# Substitutions in a minibinder against a DUF4398 protein

The surface the binder covers on this bacterial DUF4398 domain-containing protein is mostly helical: a patch of alanine, valine and isoleucine bordered by charged side chains, with a tyrosine and a leucine farther along. The binder, 66 residues long, meets it with its second and third helices.

Target sequence: MKMFKKLVPGLLIIVGLVACHPRPTEELAIADVALKAAQKVKADSLAPDFFRKAENFYLRAKKDFTEGYYDSCKKFANQARMMAEKAEYRALQKQTQIKNRVVGDDDASGGSSDPFKPKGAEGLK

Starting binder: SMEEMVNEFKKFLKEKGDPEESDVRMFVAKWRKENPGANDDDIAEIASLLYEAYAAAHREAILAAQ

Modelled complex:
């Protein structure tokens, strides 16, 4: 006759309650990749305000993870990702605008026939 | 296999055409369901690989719209 001891399931339920707050490793990993992706498109120089905010949020998230503040870690990791995506988007916009100006300068200039334009035509930045 | 999941995700993103960050979380959840023994390192790895695919697709969509 097999005896089914139910005490082990009861202990597992208690352990399950302690583990019901999953560690935010997913959110940290995503934030790290988001920062690296933004940096690949030069967001650290082309969108420095957004990029610095993303870095600060990421560092806060890592600190909170180490200290066991998982809700706060998840919040800051998510904010880091969002800000890194804004930085990347802004950097891509600037890269496209710079590329279009270089190509458009050749077309718009048409042989440099507009010398009276303020010196700032090339230096409008 | 992480490679198969990533390839399935890339196909999903291509068919969708408008990649969203929430799509990554959906596929991580799918991977967890298919791999219930996954530890934190495994979850971090698949999440990173899926997000890389999303970020590449999102960047392509941004550039194509410009």
């Amino acid at each position: 006759m097999k005896m089914f001891k139910k005490l082990v399931p009861g202990l597992l339920i208690i352990v399950g309650l302690v583990a019901c707050h999953p560690r935010p490793t997913e959110e940290l990993a995503i934030a790290d990749v988001a920062l690296k992706a933004a940096q690949k498109v030069k967001a650290d120089s082309l969108a420095p305000d957004f990029f610095r905010k993303a870095e600060n949020f990421y560092l806060r998230a890592k600190k909170d993870f180490t200290e066991g503040y998982y809700d706060s870690c998840k919040k800051f990791a998510n904010q880091a990702r969002m800000m890194a995506e804004k930085a990347e988007y802004r950097a891509l916009q600037k890269q496209t605008q710079i590329k279009n100006r270089v190509v458009g300068d050749d077309d718009a200039s048409g042989g440099s026939s507009d010398p009276f334009k303020p010196k700032g035509a090339e230096g409008l930045k | 296999s992480m490679e198969e999941m990533v390839n399935e995700f890339k196909k999903f993103l291509k068919e969708k055409g408008d990649p969203e960050e929430s799509d990554v979380r959906m596929f991580v959840a799918k991977w967890r369901k298919e791999n219930p023994g996954a530890n934190d390192d495994d979850i971090a790895e698949i999440a990173s690989l899926l997000y890389e695919a999303y970020a590449a697709a999102h960047r392509e969509a941004i550039l194509a719209a410009q």

All structures and outcomes here come from computation, and none is measured. Each variant is made from, and compared with, the baseline, the best design so far. Substitutions are always in the binder.

## E21I and A61V

Glu21, in helix 2, packs against target Arg81 and forms a salt bridge with it, while Ala61, in helix 3, has no steady contact. The pair is predicted to be beneficial and becomes the baseline.

Ile21 keeps the packing without the charge, and Val61 stays off the target. Binder His58 gains packing and a hydrogen bond with target Tyr89, while binder Ile62 leaves target Leu92. Nonpolar contact may suit the arginine's aliphatic stem, but neither substitution can be credited alone.

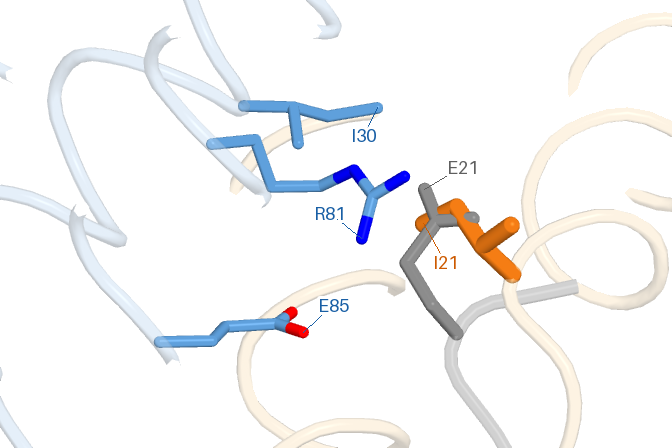
E21I beside target Ile30, Arg81 and Glu85, with the old side chain gray, the new one orange and target residues blue. In every panel, a dashed line is a polar contact in that particular model; only those that persist from model to model count as bonds in the text.

## I43T and Y54H

In helix 3, Ile43 packs against target Glu26 and Tyr54 grazes target Glu85. These substitutions are expected to hurt.

Thr43 only brushes target Thr25 and Glu26, and His54 makes no lasting contact. Both side chains are smaller and more polar, so lost packing is a plausible cause.

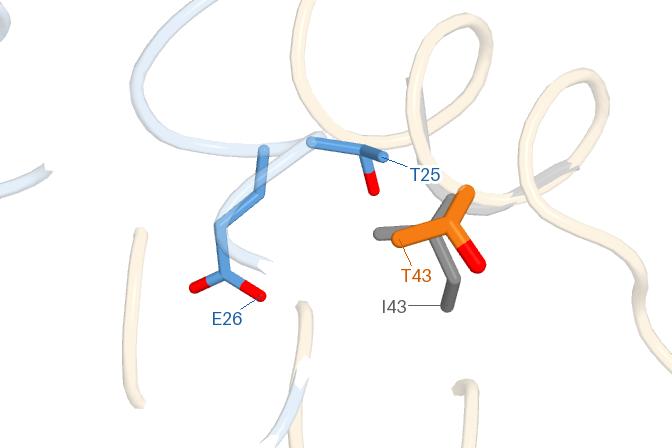
I43T with target Thr25 and Glu26.

## D40E and Y51L

Asp40, early in helix 3, forms a salt bridge with target Arg23 and rests against Thr25. Tyr51, midway along, packs against target Ile30, Val33, Ala34 and Arg81 and hydrogen-bonds to Glu85. The variant is expected to be a much weaker binder.

No reliable pose emerges. Glutamate lengthens the acid and leucine lacks the ring and hydroxyl, so either could be responsible.

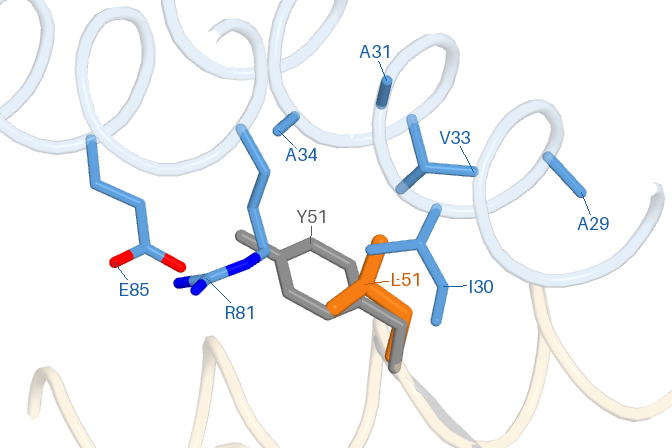
Y51L, overlaid on the baseline pose, among target Ile30, Val33, Ala34, Arg81 and Glu85.

## S48N

Ser48, in helix 3, lightly touches target Ala29 and Val33. Asparagine here is predicted to be deleterious.

Asn48 packs against Val33, and the binder gains contacts with target Arg23 and Thr25. Pressing a polar amide against a nonpolar patch may cost more than these additions return.

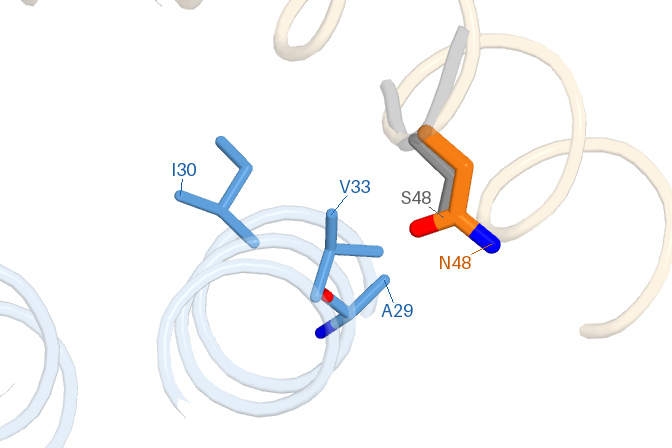
S48N with target Ala29, Ile30 and Val33.

## D40Q and A47M

Asp40 pairs with target Arg23, and Ala47, in helix 3, sits against target Glu26. Together, the replacements are predicted to be severely damaging.

The complex cannot be modelled with confidence. Glutamine gives up the charge and methionine may crowd a space suited to alanine, but their effects are not separable.

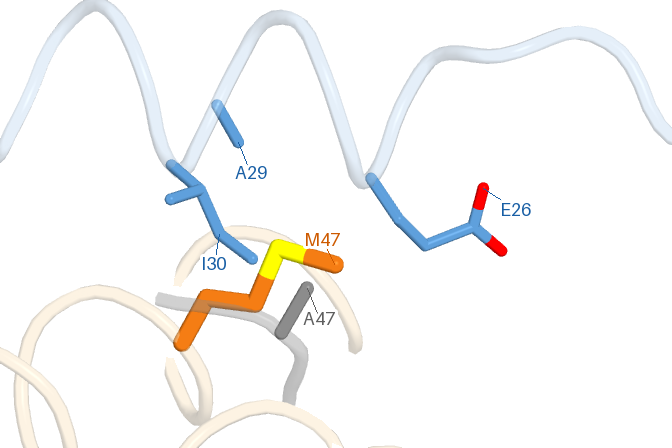
A47M with target Glu26, Ala29 and Ile30.

## R59Q

Late in helix 3, Arg59 forms a salt bridge with target Glu88 and packs against Leu92. Glutamine is expected to make a weaker binder.

Gln59 only skims Leu92, and binder His58 loses target Tyr89, although binder Asp40 gains a hydrogen bond to target Thr25. Arginine's charge and reach probably both matter.

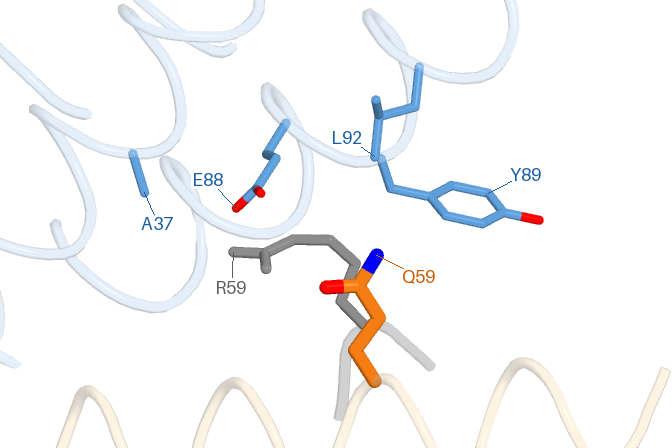
R59Q with target Glu88, Tyr89 and Leu92.

## H58V

His58, in helix 3, packs against and hydrogen-bonds to target Tyr89. Valine is predicted to be neutral, and the baseline stands.

Val58 has no steady contact, while binder Glu52 now packs against target Val33. The histidine's interactions seem either modest or easily offset.

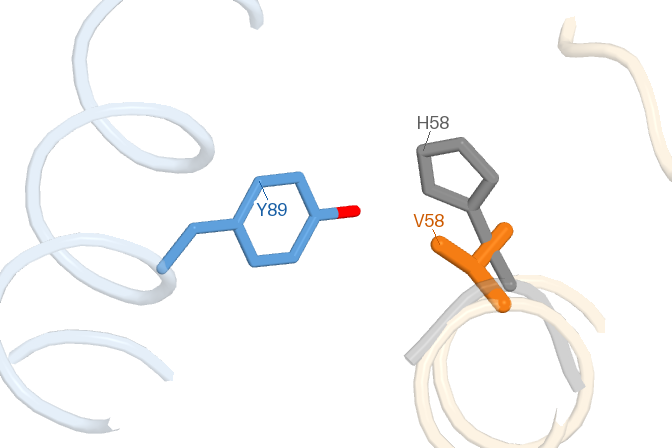
H58V near target Tyr89, with the baseline binder overlaid on the new pose.

## D40E and A44L

Asp40 engages target Arg23 and Thr25, and one helical turn later Ala44 just reaches target Ala29. This pair is expected to hurt badly.

Glu40 retains the salt bridge and packs against Arg23 in place of Thr25, while Leu44 packs against Thr25 and Ala29. The contacts do not explain the loss, though two longer side chains may hinder a close fit.

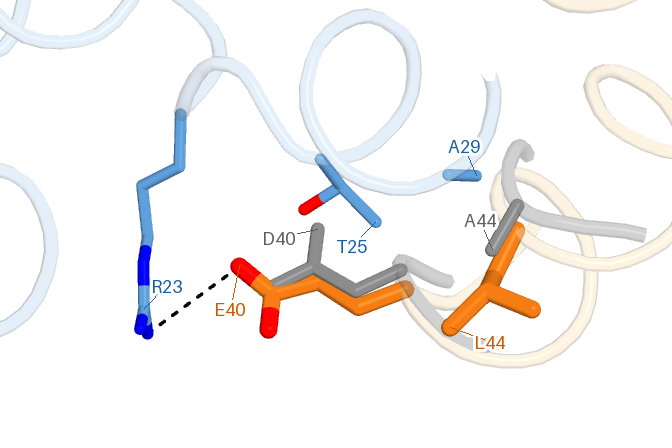
D40E and A44L with target Arg23, Thr25 and Ala29.

## A47G and Y51D

Ala47 lies against target Glu26, and Tyr51 covers the nonpolar patch around target Ile30. The combination is predicted to be strongly deleterious.

It yields no dependable pose. Glycine tends to destabilize helices, and aspartate would put a charge beside nonpolar residues and near target Glu85; either could contribute.

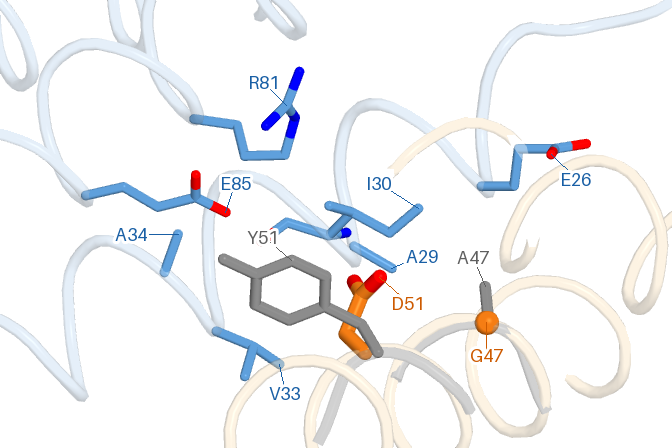
Y51D and A47G, overlaid on the baseline pose, with target Glu26, Ile30, Val33 and Glu85.

## R32H

Arg32, in helix 2, forms a salt bridge with target Glu26. Histidine is predicted to be tolerated, with no clear change, and is not carried forward.

His32 has no persistent contact, which suggests that the bridge adds little, as is common for ion pairs exposed to water.

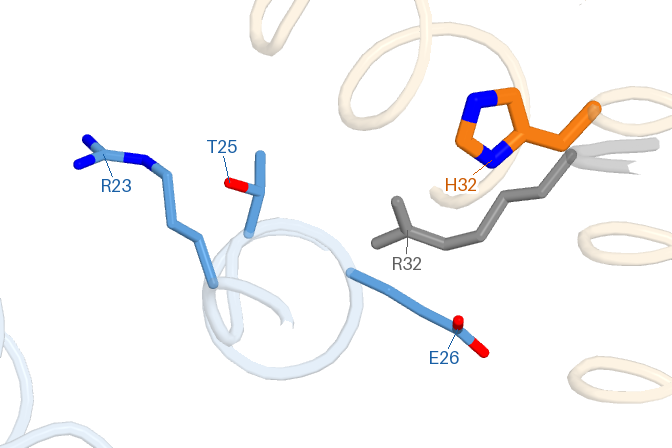
R32H with target Arg23, Thr25 and Glu26.

## D40P and Y54E

Asp40 holds target Arg23, whereas Tyr54 hardly meets target Glu85. A far weaker binder is expected.

Its placement on the target is uncertain. Proline cannot form the salt bridge, and Glu54 could repel Glu85, so the cause remains ambiguous.

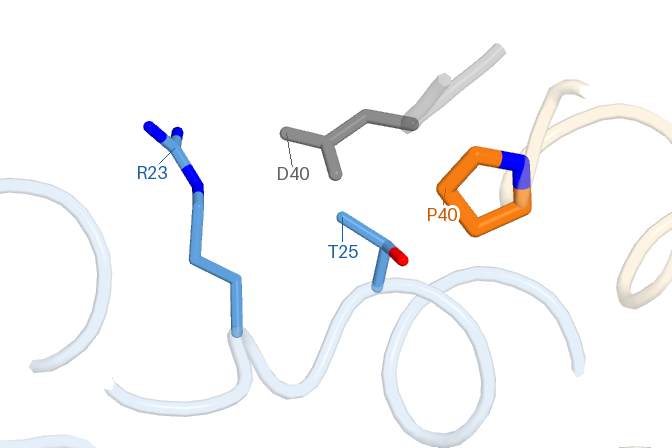
D40P, overlaid on the baseline pose, with target Arg23 and Thr25.

## R25M and Y51H

Arg25, in helix 2, hydrogen-bonds to target Asn78 and lies near the like charge of target Arg81. Tyr51 links the nonpolar patch to target Arg81 and Glu85. The pair is predicted to be highly damaging.

Met25 packs against target Glu26 and Glu27 instead. His51 still touches target Ile30, Val33 and Ala34 but loses Arg81 and Glu85. Both substitutions give up a hydrogen bond, which new contacts at target Arg23 and Thr25 apparently cannot replace.

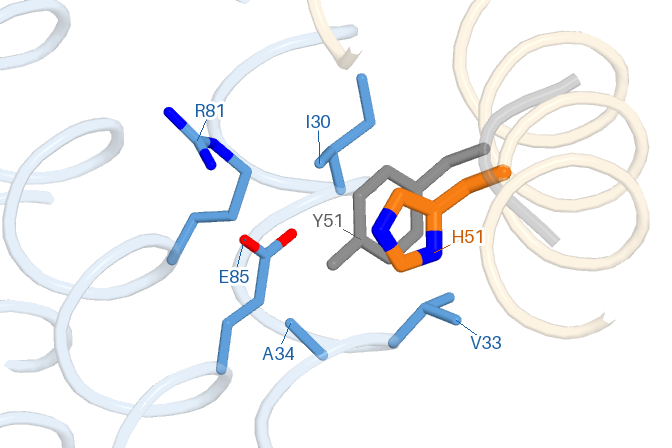
Y51H among target Ile30, Val33, Ala34, Arg81 and Glu85.

## Y51I

Here Tyr51, with its broad packing and hydrogen bond to target Glu85, is changed alone. Isoleucine is expected to hurt greatly.

Ile51 reaches only target Ile30 and Val33. Binder His58 and Ile62 also lose target Tyr89, despite gains around target Arg23, Thr25 and Ile30. Hydrophobicity alone appears insufficient: the site probably needs a long aromatic side chain with a polar tip, which also fits the leucine, aspartate and histidine variants.

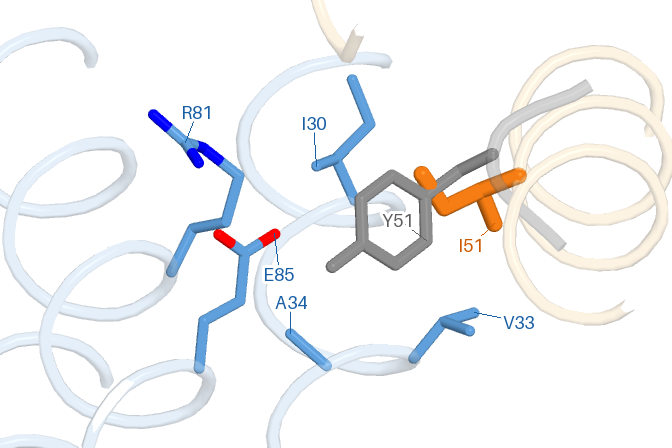
Y51I among target Ile30, Val33, Ala34, Arg81 and Glu85.

## D40L and R59Y

Asp40 and Arg59 form salt bridges toward opposite ends of helix 3, with target Arg23 and Glu88 respectively. Replacing both is predicted to be very deleterious.

No trustworthy pose results. Neither new side chain is charged, so the helix may lose an anchor at each end.

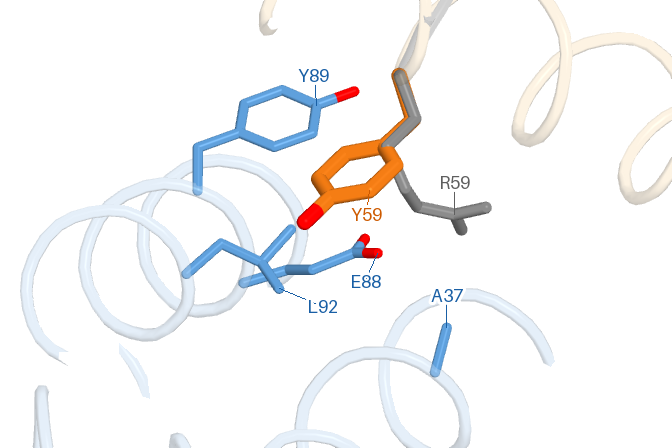
R59Y, overlaid on the baseline pose, with target Glu88, Tyr89 and Leu92.

## F12Y and I21E

Phe12, in helix 1, has no steady target contact, and Ile21 packs against target Arg81. The variant is expected to be a considerably weaker binder.

Glu21 regains its original salt bridge, but binder Arg25 loses its hydrogen bond to target Asn78 and moves away from Arg81. Tyr12 stays off the target and might disturb the binder's own packing. The result is consistent with a preference for isoleucine at 21, without isolating it.

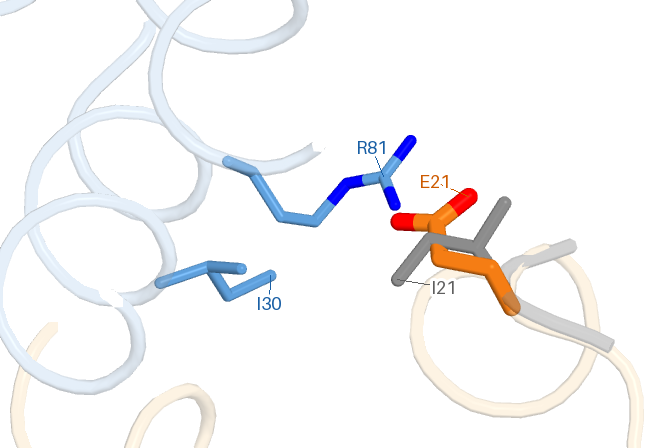
I21E with target Ile30 and Arg81.

## H58R

The baseline's His58 rests against target Tyr89 and hydrogen-bonds to it. Arginine is predicted to be advantageous, and this variant becomes the baseline.

Arg58 forms salt bridges with target Glu85 and Glu88, packs against Glu85 and hydrogen-bonds to its backbone. Binder Arg59 adds packing against Glu88, and binder Ile62 and Leu63 settle against target Leu92. A long cation probably exploits an acidic patch that neither histidine nor valine engages.

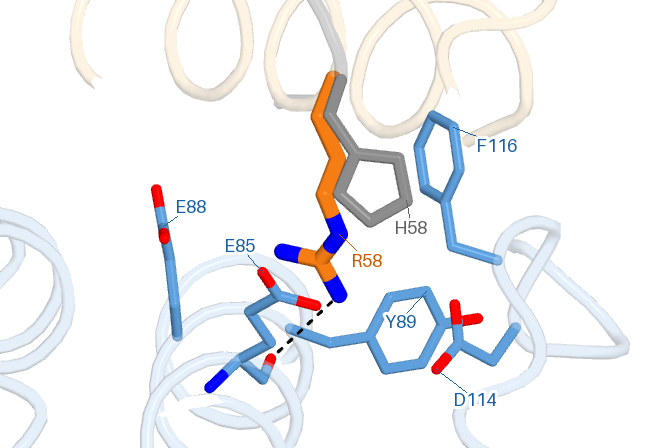
H58R with target Glu85, Glu88 and Tyr89, with the earlier binder overlaid on the new pose.

## What the target favors

The best design carries E21I, H58R and A61V. It is expected to be a much stronger binder than the starting design, and its interface is modelled with confidence.

Final binder: SMEEMVNEFKKFLKEKGDPEISDVRMFVAKWRKENPGANDDDIAEIASLLYEAYAAARREVILAAQ

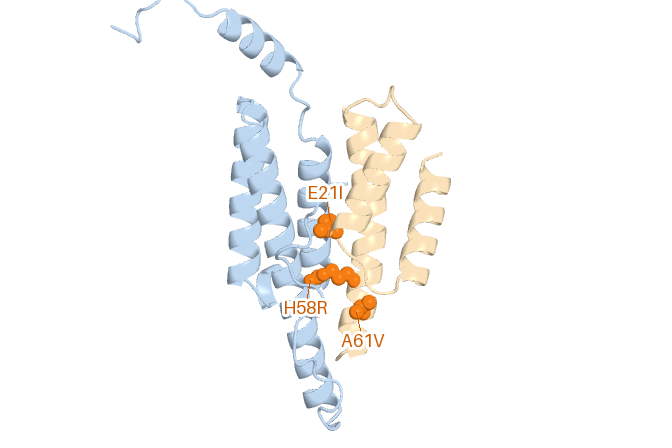
The final complex, with the target pale blue, the binder pale orange and the substituted side chains as orange spheres.

The predictions favor tyrosine at binder position 51, covering target Ile30, Val33 and Ala34 while reaching Arg81 and Glu85. They also favor arginines at 58 and 59, facing target Glu85 and Glu88. Aspartate at 40, beside target Arg23, looks worth keeping: every variant replacing it fares much worse, though each carries a second substitution.

Paired substitutions give more tentative support to binder Ile21 against target Arg81, Arg25 by target Asn78, and Ile43 and Ala47 against target Glu26. Binder Ile62, Leu63 and Gln66 complete the interface along target Tyr89, Leu92, Gln93 and Thr96, but are never varied. Position 32 appears permissive.

The predictions argue against shrinking Tyr51, neutralizing Arg59 or placing asparagine at 48, and less certainly against added bulk at 44 and 47. An extra contact or salt bridge is no guarantee of a better predicted binder.